# Substitutions in an antibody Fv against a bacterial DUF2442 domain-containing protein

Target, the DUF2442 domain-containing protein: MSSLRAKINNVVVGRDTLNVELADGRVITAPLTWYPTLLQATAKQLRRWKPCGAGTGIHWPDLDYHLSVEGLLRGSPEAEGVTRRLLVDL

Starting Fv, numbered sequentially along each chain: VH: EVQLVESGGGLVQPDGSLRLSCAVSGYSVSSVFRWNWIRQTPGKGLEWVASVVTIDVTNYNPSVKGRITISRDGSKNTFYLQMNSLRAEDTAVYYCAKDRSSSLDESFDVWGQGTLVTVSS VL: DIQLTQSPSSLSASVGDRVTITCRASKSLSDDGVNYLNWYQQKPGRAPKLLIYAASNLQSGVPSRFSGSGSGTHFTLTISSLQPEDFATYYCQQYDIRPLTFGQGTKVEIK

This is the structural model for those sequences.
């Protein structure tokens, strides 16, 4: 219960990574390539995130896109076709 | 030191096709998140054409969508602009360019020298 | 699409002059203290060179006589003391909304 109740303090979309800082001091870092919706977005769209789900989720209103702390901790990438496309560039 | 060199420009007939190449040195084309093509004409000035992000994610100016494909080849450290159904208004100097610092910013900090494409009218 | 209109279209100035170029956007380029506007310099036969990013941040290697300011729909590029190498055309560019767009340019010529 306590680890799933950790609230989001900050979200930083870097060059290659999505970085999510939690109130309990943990930082979740995920490959940005797991989230094609975020890859399509403008800098402004990505900066305009807000917490949702009582602070346990991330919402990008301009993209109508959501990620949860639970999904980030489990390492759940976006949609099935996304992973296949990521491997093509390698 | 990152360097970009365009090639593949030249004279082409209306409705023809042409592929531009941007050879990248000093940096891996796979490690920079977004690569871009910008073109310039005396009449329209500078115009952003297309971007390719890591993997299959691409963005196009609506003015060229459906006729132009951007792609990259990590094994040759090169990215490309395939142009089809060319028109007189596509006559321009084409530059390739790199985003400055992150996948988010669309400020172009390294540019090639440009390659001229002329569509005969 | 966001239209960017620069003023003046051209100007003549002497070495040592203070030069100010404006860029007006058809929509606000500002959100939560971030300004989605860049400035470039271009010399004849050369590619553009990034000078200022996010309205006010000086790109590495660019002389400190260049500065940018503004917010909303109104932005300025200032050269505090014009040097011989600064005679060029200057462009603003927005990255608030795609397609990315550029201003029409301001040519700075020697008087």
């Amino acid at each position: 219960m306590s680890s799933l109740r950790a609230k989001i303090n900050n979200v930083v979309v870097g060059r290659d990574t999505l970085n999510v800082e939690l109130a309990d001091g943990r930082v979740i870092t995920a490959p940005l390539t797991w989230y094609p919706t975020l890859l399509q977005a403008t800098a402004k769209q990505l900066r305009r995130w807000k917490p949702c789900g009582a602070g346990t989720g991330i919402h990008w209103p301009d993209l109508d896109y959501h990620l949860s702390v639970e999904g980030l901790l489990r390492g759940s990438p976006e949609a099935e076709g996304v992973t296949r496309r990521l491997l093509v560039d390698l | 030191e990152v360097q970009l060199v365009e090639s593949g420009g030249g004279l082409v007939q209306p409705d023809g096709s042409l592929r531009l190449s941007c050879a990248v040195s000093g940096y891996s084309v796979s490690s920079v998140f977004r690569w871009n093509w910008i073109r310039q004409t005396p009449g329209k000035g500078l115009e952003w054409v297309a971007s390719v992000v890591t993997i299959d994610v691409t963005n196009y100016n609506p003015s060229v969508k459906g006729r132009i494909t951007i792609s990259r080849d990590g094994s040759k450290n090169t990215f490309y602009l395939q142009m089809n159904s060319l028109r007189a208004e596509d006559t321009a100097v084409y530059y390739c360019a790199k985003d400055r610092s992150s996948s988010l910013d669309e400020s172009f900090d390294v540019w090639g020298q440009g390659t001229l494409v002329t569509v005969s009218s | 699409d966001i239209q960017l209109t620069q003023s003046p279209s051209s100007l003549s100035a002497s070495v040592g002059d203070r030069v100010t170029i404006t860029c007006r956007a058809s929509k606000s380029l500002s959100d939560d203290g971030v300004n989605y506007l860049n400035w470039y310099q271009q010399k004849p036969g050369r590619a553009p060179k990034l000078l200022i990013y996010a309205a006010s941040n000086l790109q590495s290697g660019v002389p400190s006589r260049f500065s940018g300011s503004g917010s909303g729909t109104h932005f300025t590029l200032t050269i505090s003391s014009l040097q011989p190498e600064d005679f060029a055309t200057y462009y603003c560019q927005q990255y608030d909304i795609r397609p990315l767009t550029f201003g029409q340019g301001t040519k700075v010529e020697i008087k």

Every structure and binding effect described here was predicted by computation, not measured.

## Trial 1: VH F33I and VL D96K

VH F33I with VL D96K was predicted to destabilize the complex. VH Ile33 lost the packing of Phe33 against target Arg15. VL Lys96 still touched target Lys44, but a salt bridge had become a pair of like charges. Either loss could have contributed.

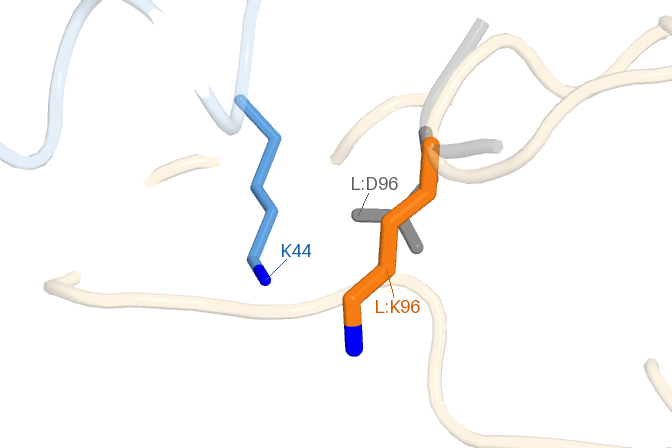
VL D96K beside target Lys44, with the old side chain gray, the new one orange and the target's residues blue. Dashes in these pictures mark polar contacts in a single prediction; the text counts only contacts that most of the models share.

## Trial 2: VH I55G, VH N59F and VL D32G

Predicted binding was essentially unchanged by VH I55G, VH N59F and VL D32G, and they were not kept. VH Gly55 gave up packing on target Thr33 and Leu39, VH Phe59 exchanged a hydrogen bond to target Gln40 for packing, and VL Gly32 lost a marginal contact. A new salt bridge between VH Asp105 and target Arg47 may have compensated.

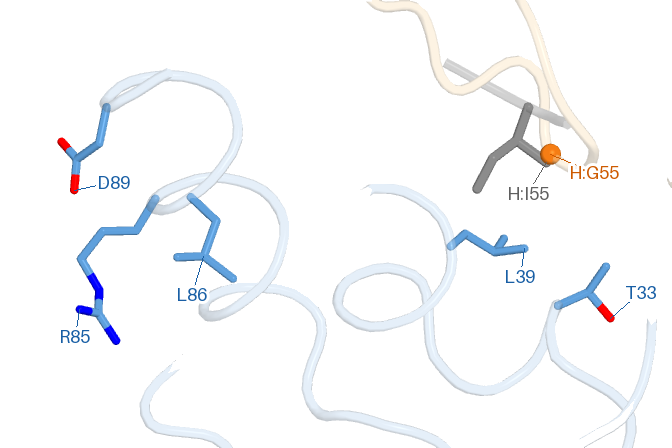
VH I55G with target residues including Thr33 and Leu39.

## Trial 3: VL D96S and VL R98G

With VL D96S and R98G, the Fv was predicted to bind far more weakly, and it could not be placed reliably. In the parent sequence, VL Asp96 paired with target Lys44, while VL Arg98 hydrogen-bonded to the backbone of target Gln40 and Ala41. Serine lacks the charge and glycine the side chain, so two neighboring anchors were probably removed.

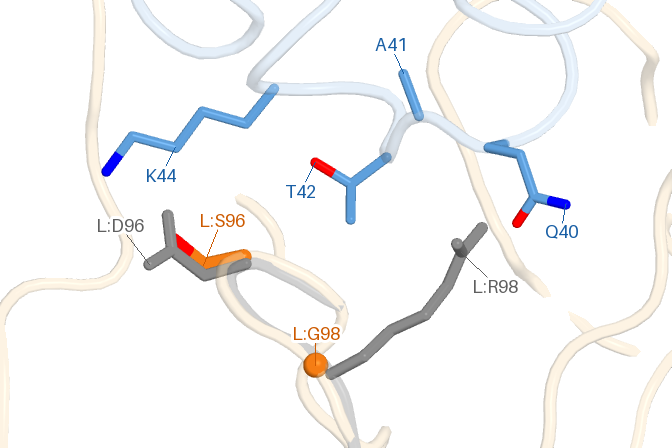
VL R98G and D96S overlaid on the earlier pose, with target Gln40, Ala41, Thr42 and Lys44.

## Trial 4: VH V57P and VL D96S

VH V57P and VL D96S were predicted to destabilize the complex greatly. No dependable pose emerged. Proline may have distorted the loop where VH Val57 had rested on target Leu39 and Gln40, while VL Ser96 again lacked the charge to pair with target Lys44.

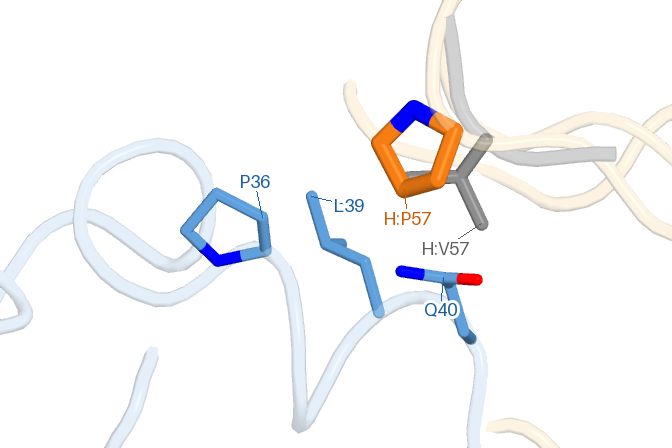
VH V57P with target Pro36, Leu39 and Gln40.

## Trial 5: VH V53W and VH S102W

The variant carrying VH V53W and S102W was predicted to bind much more weakly, with its position uncertain. VH Val53 had packed against target Leu39, and VH Ser102 had grazed target Arg15. One or both sites may have lacked room for tryptophan.

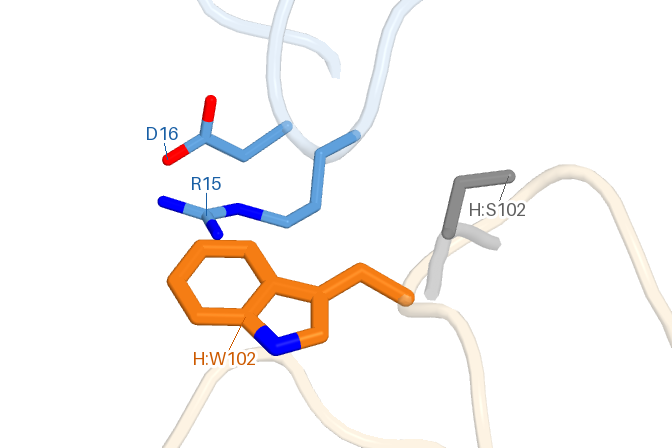
VH S102W with target Arg15 and Asp16.

## Trial 6: VH S31G, VH S101R and VL R98F

Together, VH S31G, VH S101R and VL R98F were predicted to destabilize the complex. VL Phe98 still touched target Thr42 but could not donate arginine's hydrogen bonds. VH Arg101 gained bonds to the backbone of target Leu39 and Ala41, while VH position 31 stayed out of contact. The pose shifted, bringing VH Arg100 near the like charge of target Arg15, which may have added to the cost.

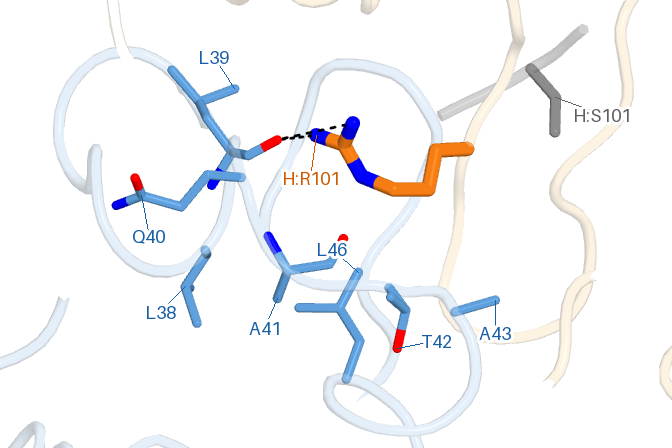
VH S101R with target Leu39, Ala41 and Thr42, the old binder overlaid on the new pose.

## Trial 7: VH L104F and VL V34K

With VH L104F and VL V34K, the Fv was predicted to bind more tightly and became the parent sequence. VH Leu104 had only skimmed target Val13 and Ala43, whereas phenylalanine reached target Leu32, Leu39 and Leu46. Its larger ring plausibly covered this hydrophobic patch better. VL Lys34 retained valine's contact with target Arg47, which also gained a hydrogen bond to the backbone of VL Asp32.

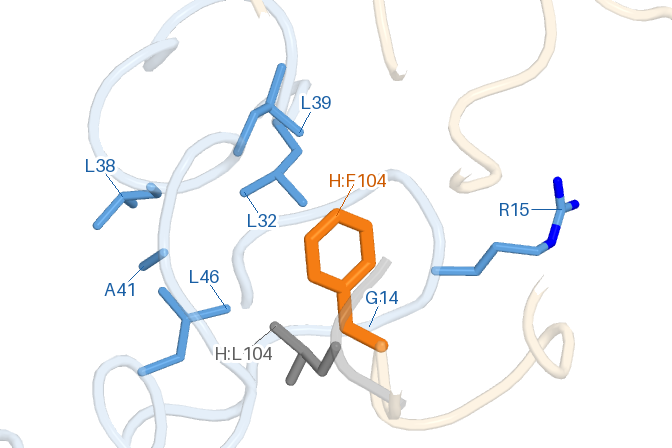
VH L104F with target residues including Leu32, Leu39 and Leu46.

## Trial 8: VH R34L and VL K34R

VH R34L and VL K34R were predicted to destabilize the complex relative to the new parent sequence. VH Leu34 lost arginine's hydrogen bond to the backbone of target Ala41. VL Arg34 still lay against target Arg47, now with the positive charges close together. Both the missing bond and repulsion were plausible causes.

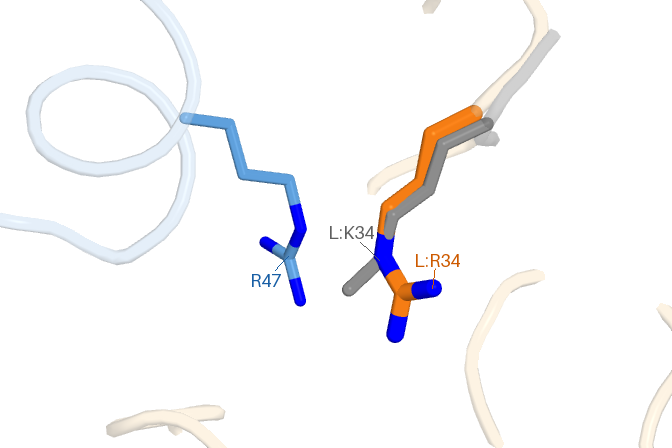
VL K34R beside target Arg47.

## Trial 9: VH N59H, VH S101D and VL D32V

After VH N59H, VH S101D and VL D32V, the Fv was predicted to bind more weakly. VH His59 touched target Gln40 without asparagine's hydrogen bond. VL Val32 kept the backbone bond to target Arg47 but lost the salt bridge. VH Asp101, like serine, only brushed target Arg15, so its charge apparently offered little in return.

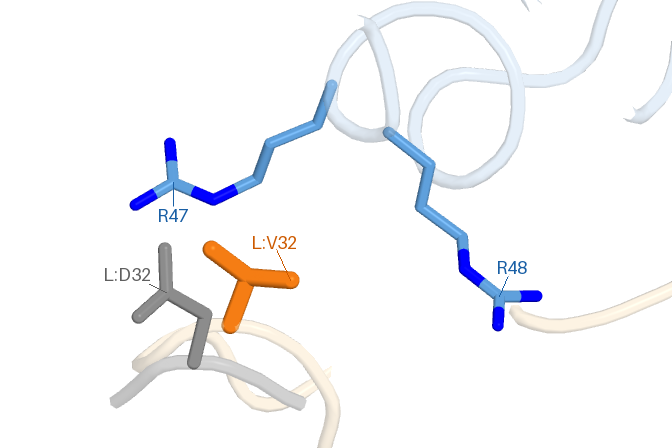
VL D32V with target Arg47 and Arg48.

## Trial 10: VH R34E, VH I55L and VH D56L

VH R34E, I55L and D56L were predicted to destabilize the complex severely, leaving no trustworthy pose. VH Ile55 and Asp56 had made little or no target contact. Glutamate could not replace VH Arg34 as a donor to the backbone of target Ala41, making the charge reversal a plausible but unisolated cause.

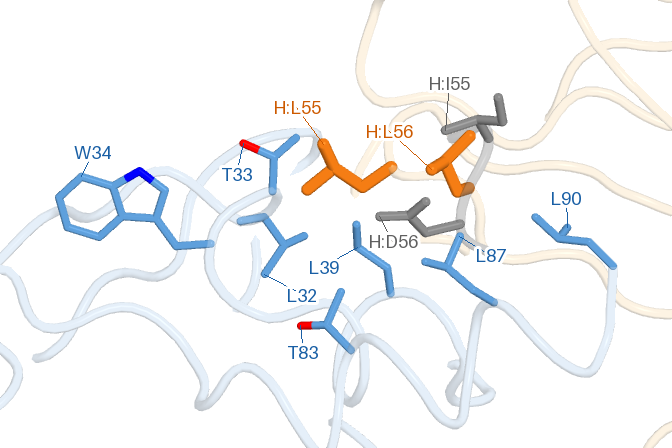
VH D56L and I55L overlaid on the earlier pose, with target residues including Thr33, Leu39 and Thr83.

## Trial 11: VH I55G and VL D31E

The Fv bearing VH I55G and VL D31E was predicted to bind more weakly. VH position 55 had no stable contact before or after. VL Glu31 preserved the salt bridge to target Arg48, but target Arg47 lost its bond to that residue's backbone and its salt bridge with VL Asp32. The longer acid may have disturbed the loop's fit.

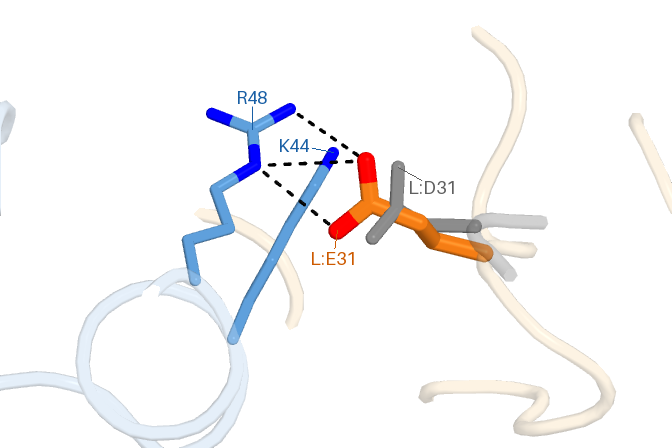
VL D31E with target Lys44 and Arg48.

## Trial 12: VH S31F, VH T54P and VL Y36A

Combining VH S31F, VH T54P and VL Y36A was predicted to destabilize the complex. Both VH positions had been marginal to the interface, and neither gained contacts. VL Ala36 lost tyrosine's packing against target Ala43 and Lys44, the most direct candidate for the cost.

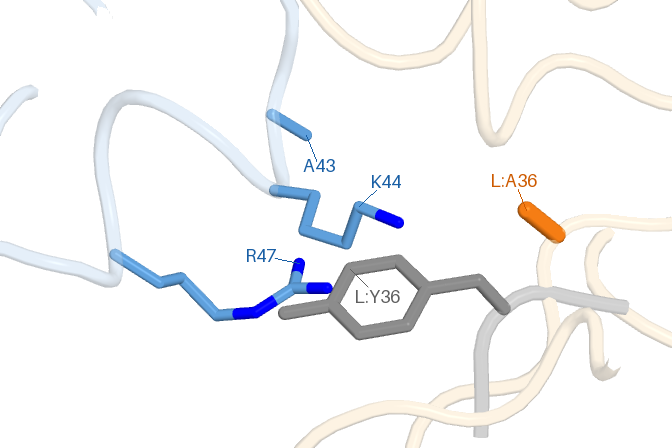
VL Y36A with target Ala43, Lys44 and Arg47.

## Trial 13: VH S101E and VL Y36E

VH S101E and VL Y36E left predicted binding about the same, and the parent sequence was retained. VH position 101 still only grazed target Arg15. VL Glu36 lost the ring's packing, as alanine had, but formed a salt bridge with target Arg47 that may have offset the loss.

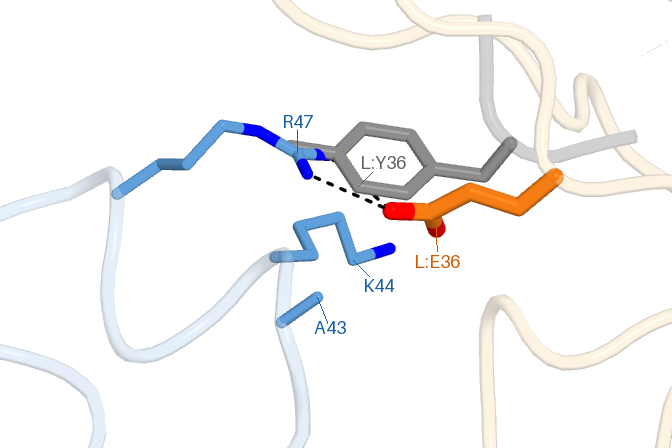
VL Y36E with target Ala43, Lys44 and Arg47.

## Trial 14: VH Y60W and VH F104L

With VH Y60W and F104L, the Fv was predicted to bind more weakly. VH position 60 remained out of contact, while the restored VH Leu104 touched target Gly14 instead of the leucine patch. This supported a role for phenylalanine in trial 7, although an indirect effect of tryptophan remained possible.

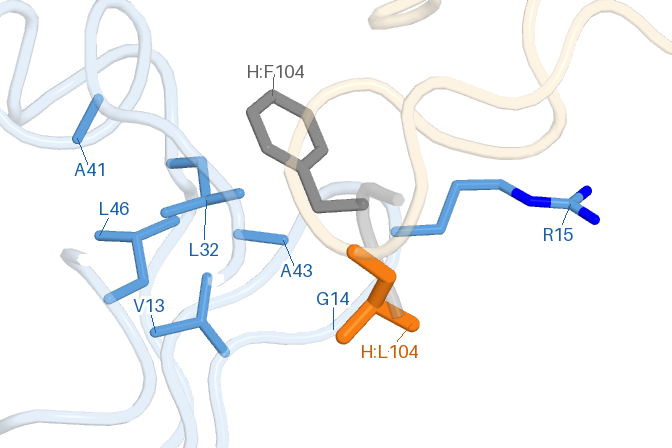
VH F104L with target residues including Gly14, Leu32 and Leu46.

## Trial 15: VH D56F and VL D31N

VH D56F with VL D31N was predicted to destabilize the complex markedly. VH position 56 stayed peripheral. VL Asn31 still touched target Lys44 but lost the salt bridge to target Arg48 and the backbone hydrogen bond to target Arg47. Since asparagine resembles aspartate in size, charge probably mattered, though a poorly buried VH Phe56 could also have been costly.

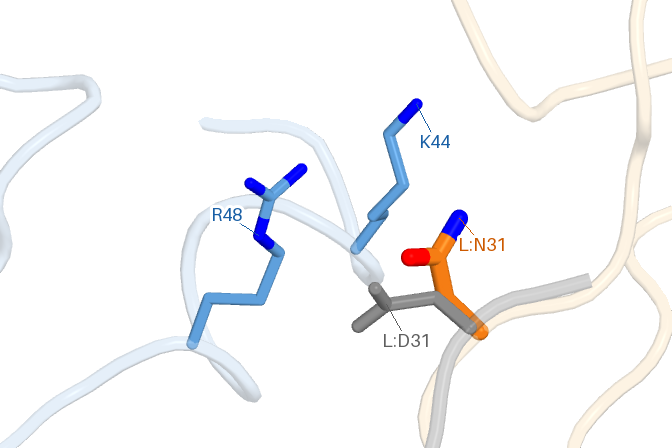
VL D31N with target Lys44 and Arg48.

## Trial 16: VH Y27I, VH V53G and VL Y36H

The variant with VH Y27I, VH V53G and VL Y36H was predicted to bind more weakly. VH Ile27 lost the hydrogen bond to target Arg15, and VH Gly53 lost the packing on target Leu39. VL His36 stayed against target Lys44 and hydrogen-bonded to target Arg47, apparently without making up the difference.

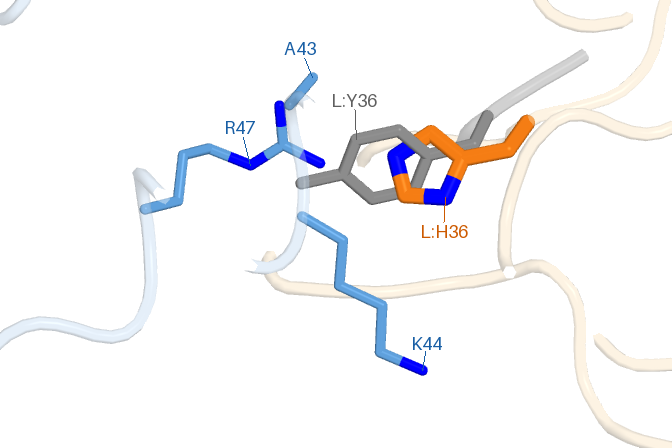
VL Y36H with target Ala43, Lys44 and Arg47.

## Trial 17: VH I55M, VH V57H and VH S103L

VH I55M, V57H and S103L were predicted to stabilize the complex, and all entered the parent sequence. VH His57 kept valine's packing on target Pro36, Leu39 and Gln40 and added a hydrogen bond to the Pro36 backbone. VH Leu103 replaced a scarcely engaged serine and lay against target Leu39 and Leu46. VH Met55, like isoleucine, made no lasting contact.

The pose shifted, leaving VH Phe104 on target Val12, Val13, Leu46 and Arg47. Broader hydrophobic coverage and the added bond may both have helped.

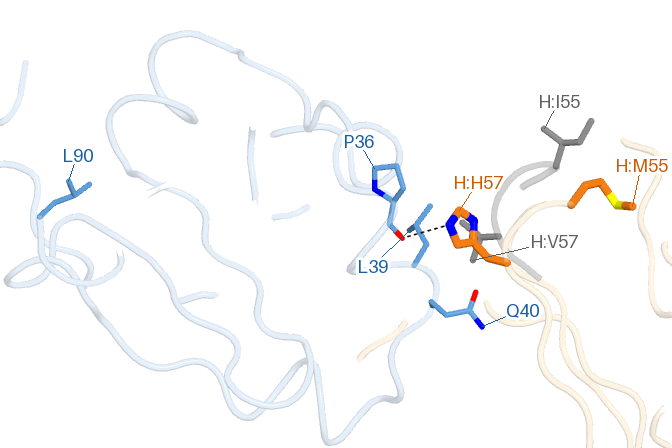
VH V57H and I55M with target Pro36, Leu39, Gln40 and Leu90.

## Trial 18: VH N59H and VH F104R

With VH N59H and F104R, the Fv was predicted to bind far more weakly, and no reliable pose was found. Arginine would have brought a charge into the largely hydrophobic site of VH Phe104, beside target Arg47. VH His59 may also have forfeited the hydrogen bond to target Gln40, as in trial 9.

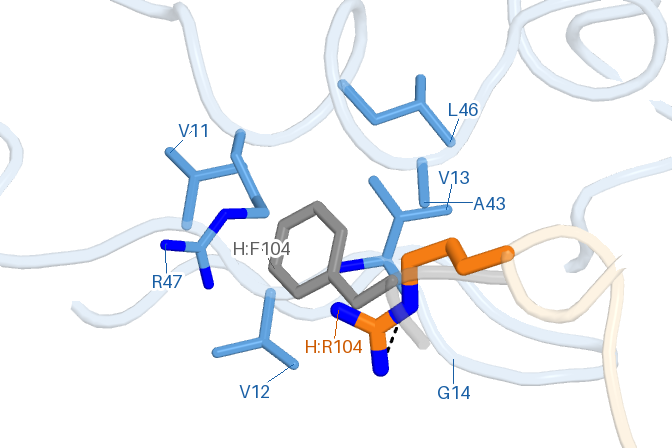
VH F104R with target residues including Val12, Val13, Leu46 and Arg47.

## The resulting design and the target's preferences

The best design came from trial 17 and carried VH I55M, V57H, S103L and L104F, together with VL V34K. It was predicted to bind far more tightly than the starting Fv, with moderate confidence in the modelled interface.

Its sequence: VH: EVQLVESGGGLVQPDGSLRLSCAVSGYSVSSVFRWNWIRQTPGKGLEWVASVVTMDHTNYNPSVKGRITISRDGSKNTFYLQMNSLRAEDTAVYYCAKDRSSLFDESFDVWGQGTLVTVSS VL: DIQLTQSPSSLSASVGDRVTITCRASKSLSDDGKNYLNWYQQKPGRAPKLLIYAASNLQSGVPSRFSGSGSGTHFTLTISSLQPEDFATYYCQQYDIRPLTFGQGTKVEIK

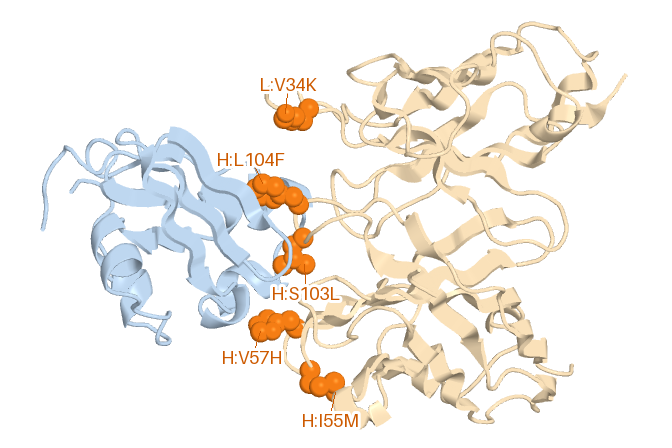
The whole final complex, with the target pale blue, the binder pale orange and the side chains that differ from the start as orange spheres.

Because substitutions always came in groups, preferences at single positions remained inferences. The predictions favored hydrophobic side chains at VH 103 and 104, leucine and phenylalanine, over target Val12, Val13, Leu39 and Leu46. Nearby, they favored a compact VH Val53 against target Leu39 and a VH His57 able both to pack and to hydrogen-bond.

Around this patch, the predictions favored polar partners: VL Asp31 and Asp96 for target Arg48 and Lys44, VH Arg34 and VL Arg98 as donors to the target backbone around Ala41, and VH Tyr27 and Asn59 for target Arg15 and Gln40. VL position 36 appeared to accept either tyrosine's packing or glutamate's salt bridge.

The predictions disfavored combinations that neutralized or reversed the charge of VL Asp31 or Asp96, removed the backbone-binding arginines, introduced tryptophans at VH 53 and 102 or proline at VH 57, or placed a positive charge at VH 104.